The target was large ribosomal subunit protein bL21, a component of the bacterial ribosome. The site comprised several strands and a long loop.

Target sequence: MFAVIKAGGKQYKVDRNSVIKVEKIDGELGSKIQFDQILMIGEYSKPSFIGTPIVKGAIVTAEITNQLKDNKIIAFKKKRRKNYRRKAGHRQELTELKILDITKQ

Starting nanobody: QLQLVESGGGLVQAGGSMRLSCAASGSGSTFYQGWHRQAPGKQRELVAAIWDEYTEYDDSVKGRFTISRDNTKNTVYLQMNSLKVEDTAVYYCARLVEEGILMEYYWGQGTQVTVSS

The two are predicted to dock like this:
């Protein structure tokens, strides 16, 4: 079973146990979150429910497995004080999610 | 980048037939193609879909509408027969394009279909 979810302005095709990186979502590691913006649900690459635009009663549950930041370039440039300011304003904060379940009422 | 253009809409008498076309420009690995419609004051609804070798139709149009495609023209069609006044709506084509784990939904601008009694 797969779903096409909308998260952070992008659309992702996911299965149970898929790991994806999305735009930052606040929360501690191990926290569970739900997505209700489900565009499509199907099996074996066949759509079973197609949203118009949202599949009603569909929920994807995910667990936060990591909070990521592109710190290597930023941390290195902190040691070069002046150049850091221009690069520090362009951060990428991502949340790593593991898909736990896809449900349709 | 994909652009979709619908054509073929217009005014038709009830019981008549009409063929809508959706030409795509651009490229991408297409996962799903479909027709949706939105009647005045109603939510947009799926009419017909095609993906791989499968088709799906809303119950209200089964037996009357046929979705098909021409890969050489990158065009998807909706043949509408035995039209009813209730089929009056703006018809939109849609395409879902797969790029790795990312999916991009593209919509056309819509074409008006009006069925007169």
């Amino acid at each position: 079973m797969f779903a096409v979810i909308k998260a952070g302005g992008k659309q992702y095709k996911v299965d149970r146990n898929s790991v994806i990186k999305v735009e930052k979502i606040d929360g501690e590691l191990g926290s569970k979150i739900q997505f209700d913006q489900i565009l499509m649900i199907g099996e074996y690459s066949k759509p079973s429910f197609i949203g118009t635009p949202i599949v009603k009663g569909a929920i994807v549950t995910a667990e936060i497995t990591n909070q990521l930041k592109d710190n290597k370039i930023i941390a290195f440039k902190k040691k070069r004080r002046k150049n850091y300011r221009r690069k520090a304003g362009h951060r990428q904060e991502l949340t790593e999610l593991k898909i736990l379940d896809i449900t349709k009422q | 980048q994909l652009q979709l253009v619908e054509s073929g809409g217009g005014l038709v008498q009830a019981g008549g037939s009409m063929r809508l076309s959706c030409a795509a420009s651009g490229s991408g690995s297409t996962f799903y193609q479909g027709w949706h419609r939105q009647a005045p004051g109603k939510q947009r609804e799926l009419v017909a879909a095609i993906w791989d070798e499968y088709t799906e139709y809303d119950d209200s149009v089964k037996g009357r509408f046929t979705i098909s495609r021409d890969n050489t023209k990158n065009t998807v069609y909706l043949q509408m027969n035995s039209l009813k006044v209730e089929d009056t709506a703006v018809y939109y084509c849609a395409r879902l394009v797969e790029e790795g784990i990312l999916m991009e939904y593209y919509w056309g601008q819509g074409t008006q279909v009006t069925v007169s009694s």

All structures and binding effects described here were predicted by computation, not measured. Numbering is sequential along each chain rather than by an antibody scheme, and all changes were in the binder.

Candidate 1 changed F to D at position 31 in CDR1 and L to D at position 102 in CDR3, and was inferior to the start by the score. Neither design could be placed reliably on the target, so contacts offered no explanation.

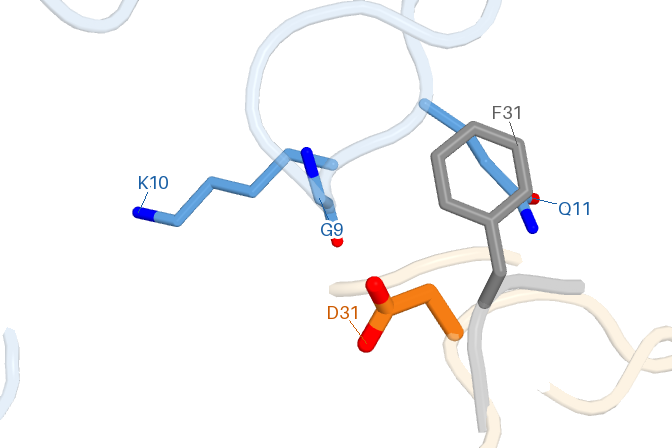
F to D at position 31 near target G9, K10 and Q11, the old binder overlaid on the new pose (old side chain gray, new orange, target blue). Here and below, any dashes link polar atoms that lie close in one sampled model; only those that persist from model to model count as bonds in the text.

Candidate 2, I to V at position 101 in CDR3, was about level with the start. The side chain lost one carbon, placement stayed uncertain, and the start remained the running best.

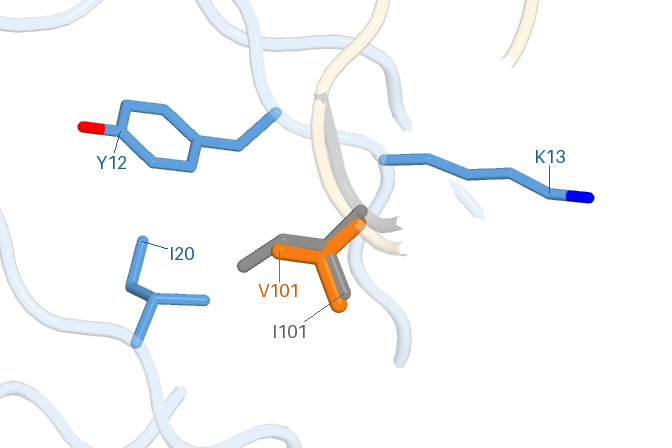
I to V at position 101, with target Y12, K13 and I20.

Candidate 3 changed W to R at position 51 in CDR2 and was superior, becoming the running best. A credible complex now appeared, in which R51 lay against target F2 and hydrogen-bonded to target S48 and the backbone of E43 and K46. Arginine's long reach and multiple donors probably suited the loop's carbonyls better than a rigid indole.

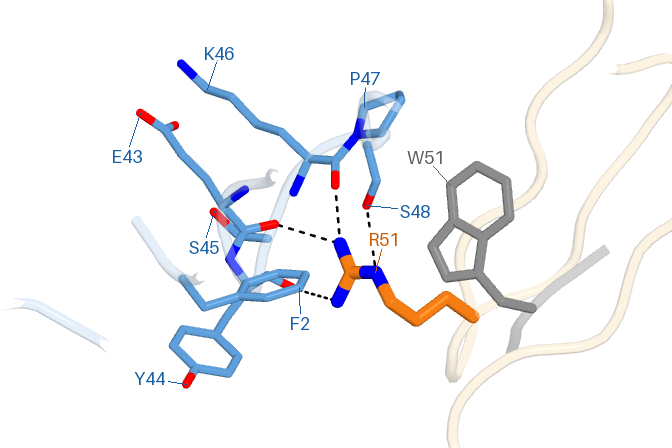
W to R at position 51, with target F2, E43, K46 and S48.

Candidate 4, L to W at position 96 in CDR3, proved inferior. L96 had rested against target V4 and M40, and with the larger ring no reliable complex emerged.

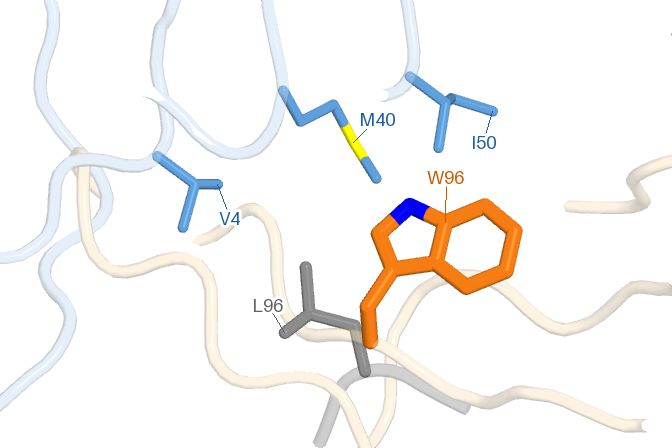
L to W at position 96, overlaid on the earlier pose, with target V4, M40 and I50.

Candidate 5 combined E to Y at position 56 in CDR2, L to E at position 96 and I to V at position 101, and was far inferior. Placement became uncertain. E56 had only grazed the target loop, whereas L96 had met hydrophobic side chains, making a charge there a plausible but unisolated cause.

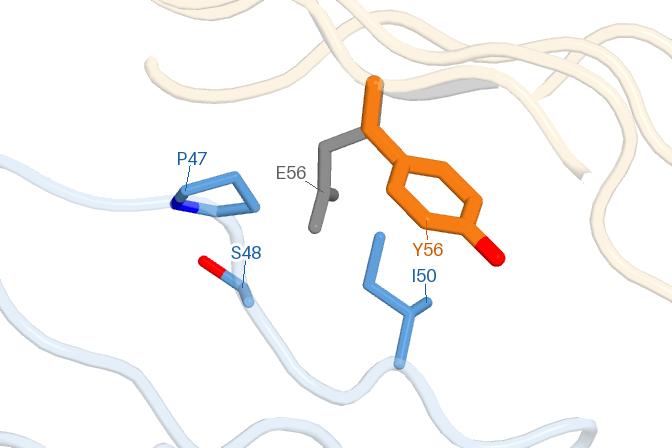
E to Y at position 56, overlaid on the earlier pose, with target P47, S48 and I50.

With R to Q at position 51 and Y to D at position 105 in CDR3, candidate 6 was far inferior by the score. It gave up the arginine that held the loop and the ring that touched target L39, and had no dependable placement.

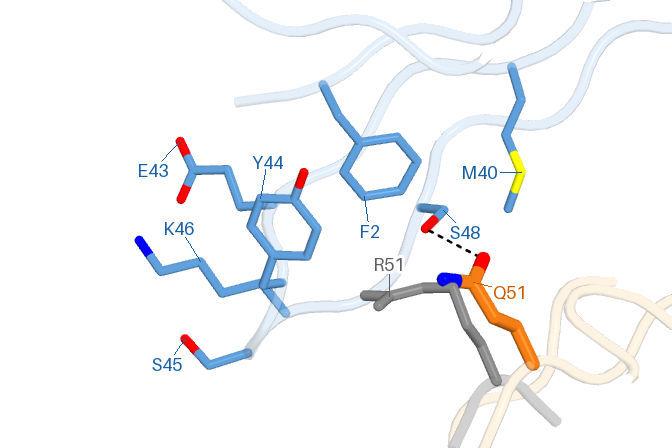
R to Q at position 51, with target F2, E43, K46 and S48.

Candidate 7 changed R to W at position 51, E to Y at position 56 and L to E at position 102, and was inferior. Besides losing R51, it put a charge where leucine had contacted target K10 and Y12. The complex was too uncertain to interpret.

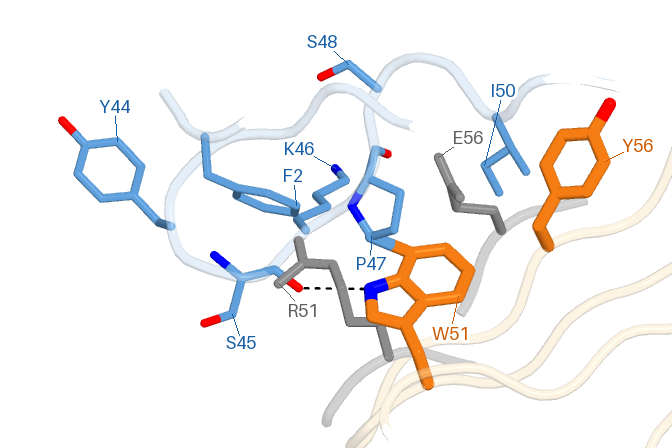
R to W at position 51 and E to Y at position 56, with target F2, P47 and S48.

Candidate 8 changed L to W at position 96, I to V at position 101 and Y to D at position 105. Superior by the score, it became the running best. W96 still touched target M40, and both W96 and D105 hydrogen-bonded to target Q11. V101 kept a backbone bond with target K13. These positions gave up packing against target V4, Y12 and L39, and binder H36 left target T52. Since W96 alone had been inferior, the changes may have cooperated around Q11.

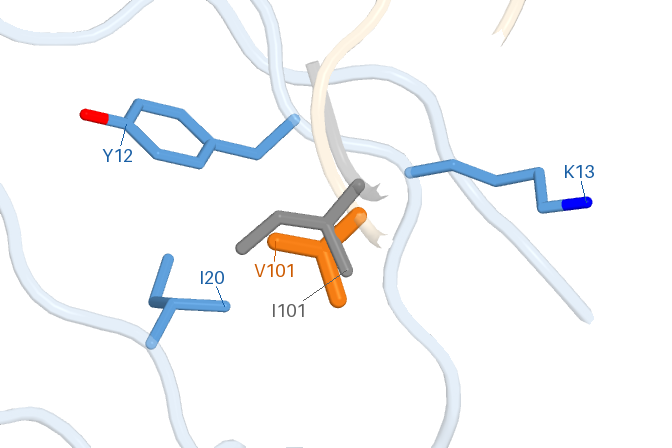
I to V at position 101, with target Y12, K13 and I20.

Candidate 9, V to P at position 101 and D to M at position 105, was inferior. P101 kept the backbone bond and reached target I20, but M105 only brushed target Q11. Losing that hydrogen bond may have outweighed the added packing.

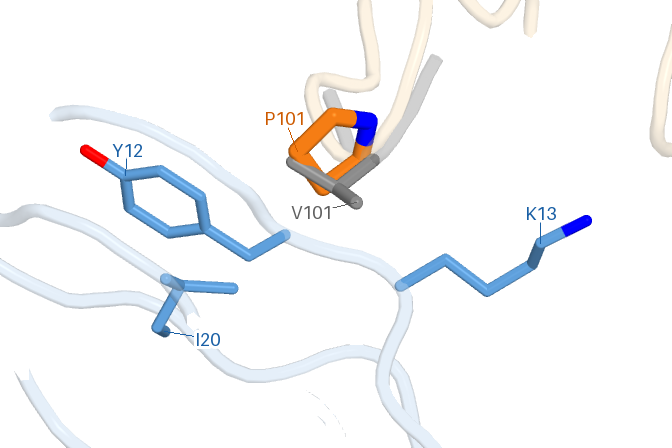
V to P at position 101, with target Y12, K13 and I20.

Candidate 10 carried Y to F at position 32 in CDR1, L to F at position 102 and D to N at position 105, and came out inferior. Both phenylalanines kept their predecessors' partners. Neither N105 nor W96 bonded to target Q11, however, and R51 left target F2, either of which could have contributed.

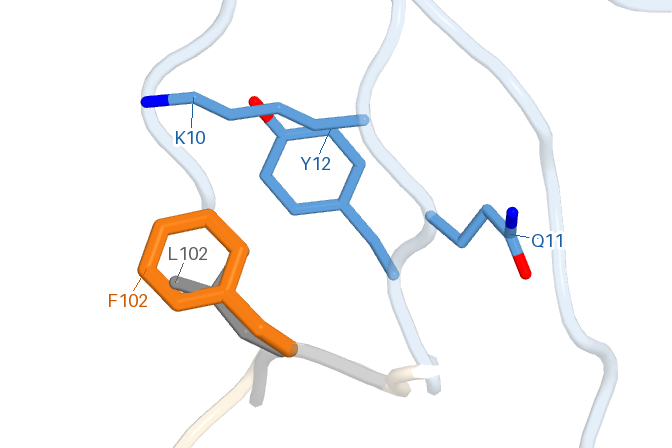
L to F at position 102, with target K10, Q11 and Y12.

In candidate 11, Y to G at position 32 and E to Y at position 56 gave an inferior design. Y32 had covered target M40 and I50, while E56 in the running best hydrogen-bonded to target S48. Neither replacement held a steady contact, so hydrophobic and polar interactions were lost together.

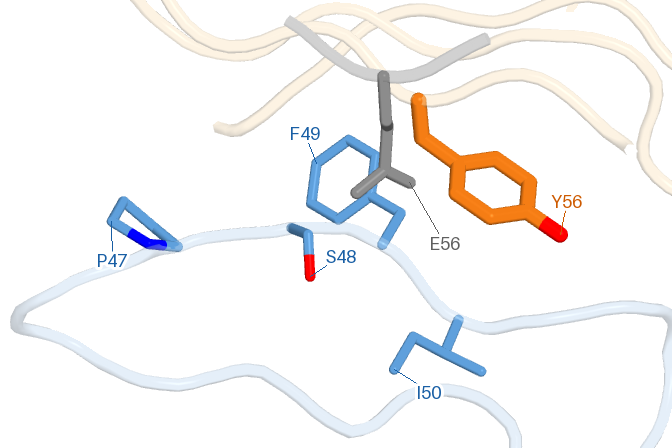
E to Y at position 56, with target P47, S48 and I50.

Candidate 12, R to N at position 51, roughly tied with the running best and was not kept. N51 bonded to the backbone of target S45 instead of E43, Y44 and K46. Binder F31, Y32 and H36 gained loop contacts, perhaps offsetting losses at target F2, M40 and Q11.

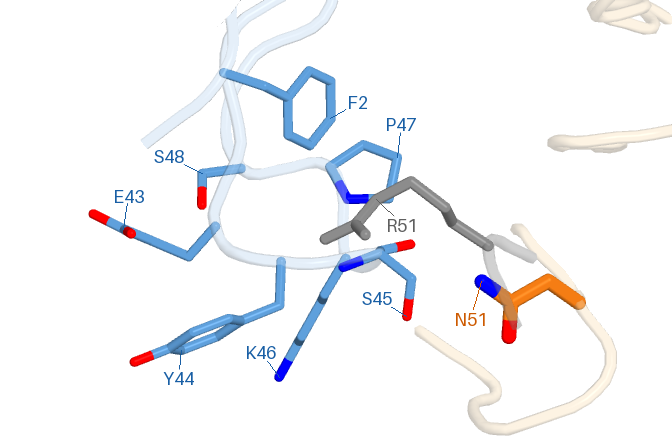
R to N at position 51, with target F2 and E43 through S48.

Candidate 13 changed R to W at position 51, W to L at position 96 and V to P at position 101, and was far inferior. Side chains that had bonded to the target's loop and Q11 were removed together, and the binder had no trustworthy placement.

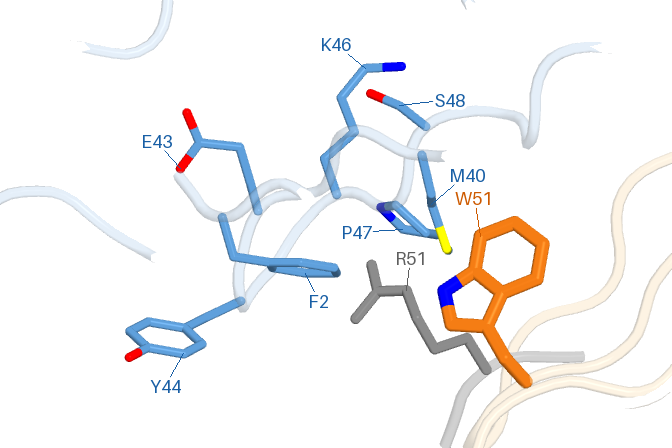
R to W at position 51, with target F2, E43, Y44 and K46.

Candidate 14, F to D at position 31 alone, was far inferior by the score. F31 had nestled against target F2, K13 and M40. D31 kept only K13, through a salt bridge, and W96 lost its bond to target Q11. An ion pair apparently could not replace a ring covering this largely hydrophobic patch.

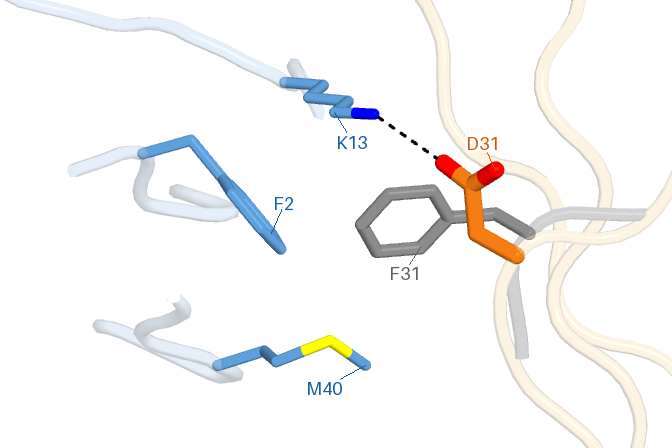
F to D at position 31, with target F2, K13 and M40.

Candidate 15 brought Y to H at position 32, R to Y at position 51 and L to F at position 102, and was far inferior. No reliable complex remained. A ring at 51 may again have suited the loop poorly, though the more polar histidine could also have served target M40 and I50 less well.

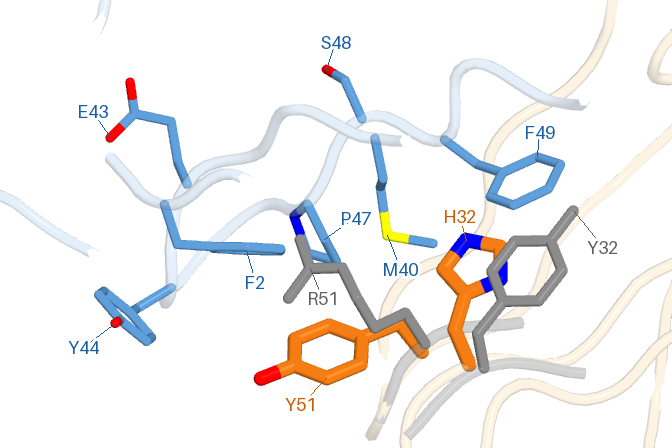
R to Y at position 51 and Y to H at position 32, with target F2, M40 and Y44.

With R to L at position 51 and L to I at position 102, candidate 16 was far inferior. L51 touched target M40 and P47, but its side chain could not hydrogen-bond to the loop, a likely cost. I102 also lost target K10 while retaining Y12.

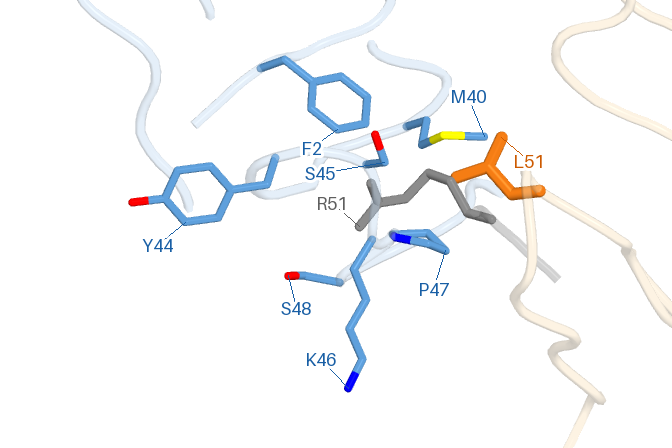
R to L at position 51, with target F2, M40 and P47.

Candidate 17, V to G at position 101, was inferior. The backbone bond with target K13 survived, but neighbouring L102 lost target K10. Glycine's flexibility may have loosened this stretch of CDR3.

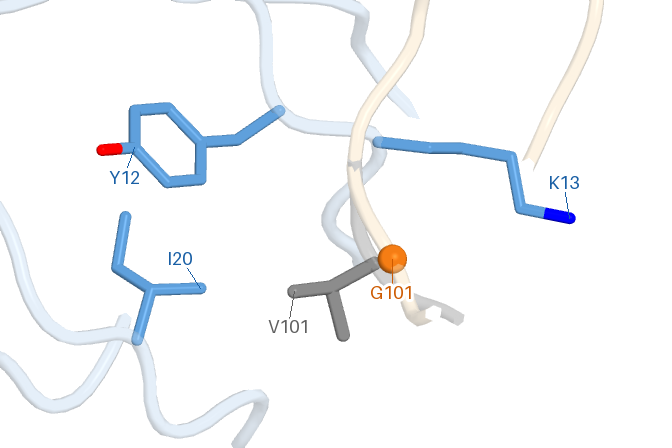
V to G at position 101, with target Y12, K13 and I20.

Candidate 18, E to D at position 56, was comparable to the running best and was not kept. The shorter acid lost the packing against target P47 and the hydrogen bonds to S48, suggesting that these contributed little.

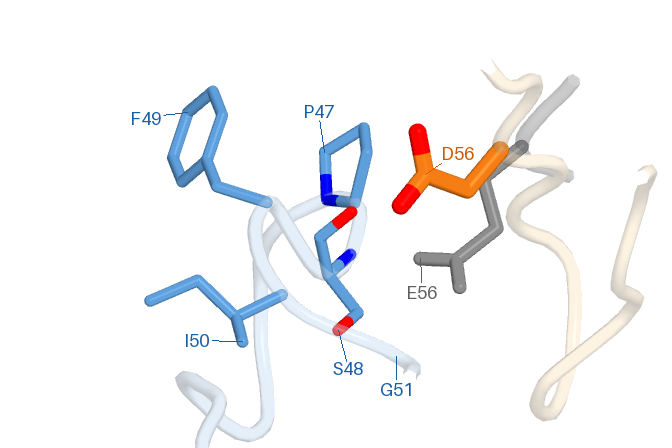
E to D at position 56, with target P47, S48 and I50.

Candidate 19 changed V to P at position 101 and M to L at position 103 in CDR3, and was superior, becoming the running best. P101 added contact with target I20 and kept the backbone bond to K13, which proline can accept through its carbonyl. L103 retained methionine's contacts with target V4, Q11 and K13, including a backbone bond to Q11. Elsewhere, binder L46, R51 and E56 gained packing, while W96 and D105 lost their bonds to Q11. Proline may have steadied CDR3, but neither change was tested alone.

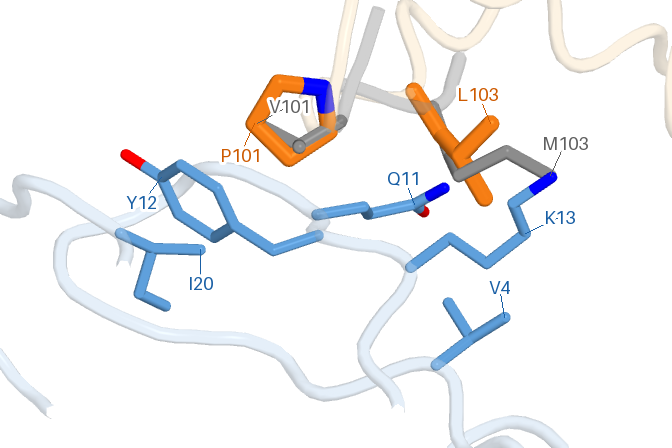
M to L at position 103 and V to P at position 101, with target V4, Q11, K13 and I20.

Candidate 19 was the overall best, far superior to the start by the score, with moderate confidence in its predicted interface. It carried forward R51, W96, P101, L103 and D105.

Final sequence: QLQLVESGGGLVQAGGSMRLSCAASGSGSTFYQGWHRQAPGKQRELVAAIRDEYTEYDDSVKGRFTISRDNTKNTVYLQMNSLKVEDTAVYYCARWVEEGPLLEDYWGQGTQVTVSS

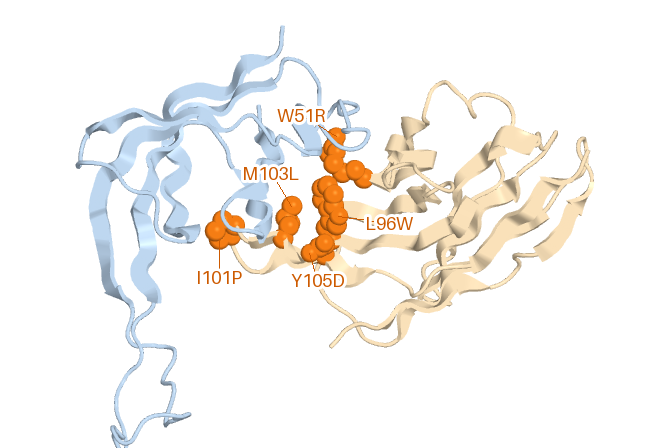
The final complex, target pale blue and binder pale orange, with side chains that differ from the start as orange spheres.

The predictions favored a binder that engaged both loop and strands. At binder position 51 they favored a side chain that hydrogen-bonded to the target loop's backbone: arginine, or asparagine about equally. Tryptophan was disfavored there, and designs with tyrosine, leucine or even polar glutamine fared poorly, though each carried other changes. The hydrophobic surface of target F2, V4, L39, M40 and I50 was covered by binder aromatics F31, Y32 and W96, the last favored only alongside other changes.

Along target K10 to K13, the predictions favored nonpolar residues at binder positions 101 to 103, with backbone bonds from 101 and 103, and aspartate at 105 beside target Q11. Binder position 56 tolerated a shorter acid. The clearest things to avoid were aspartate at 31 and glycine at 101, with weaker evidence, from combined changes only, against glycine at 32 and acids at 96 or 102.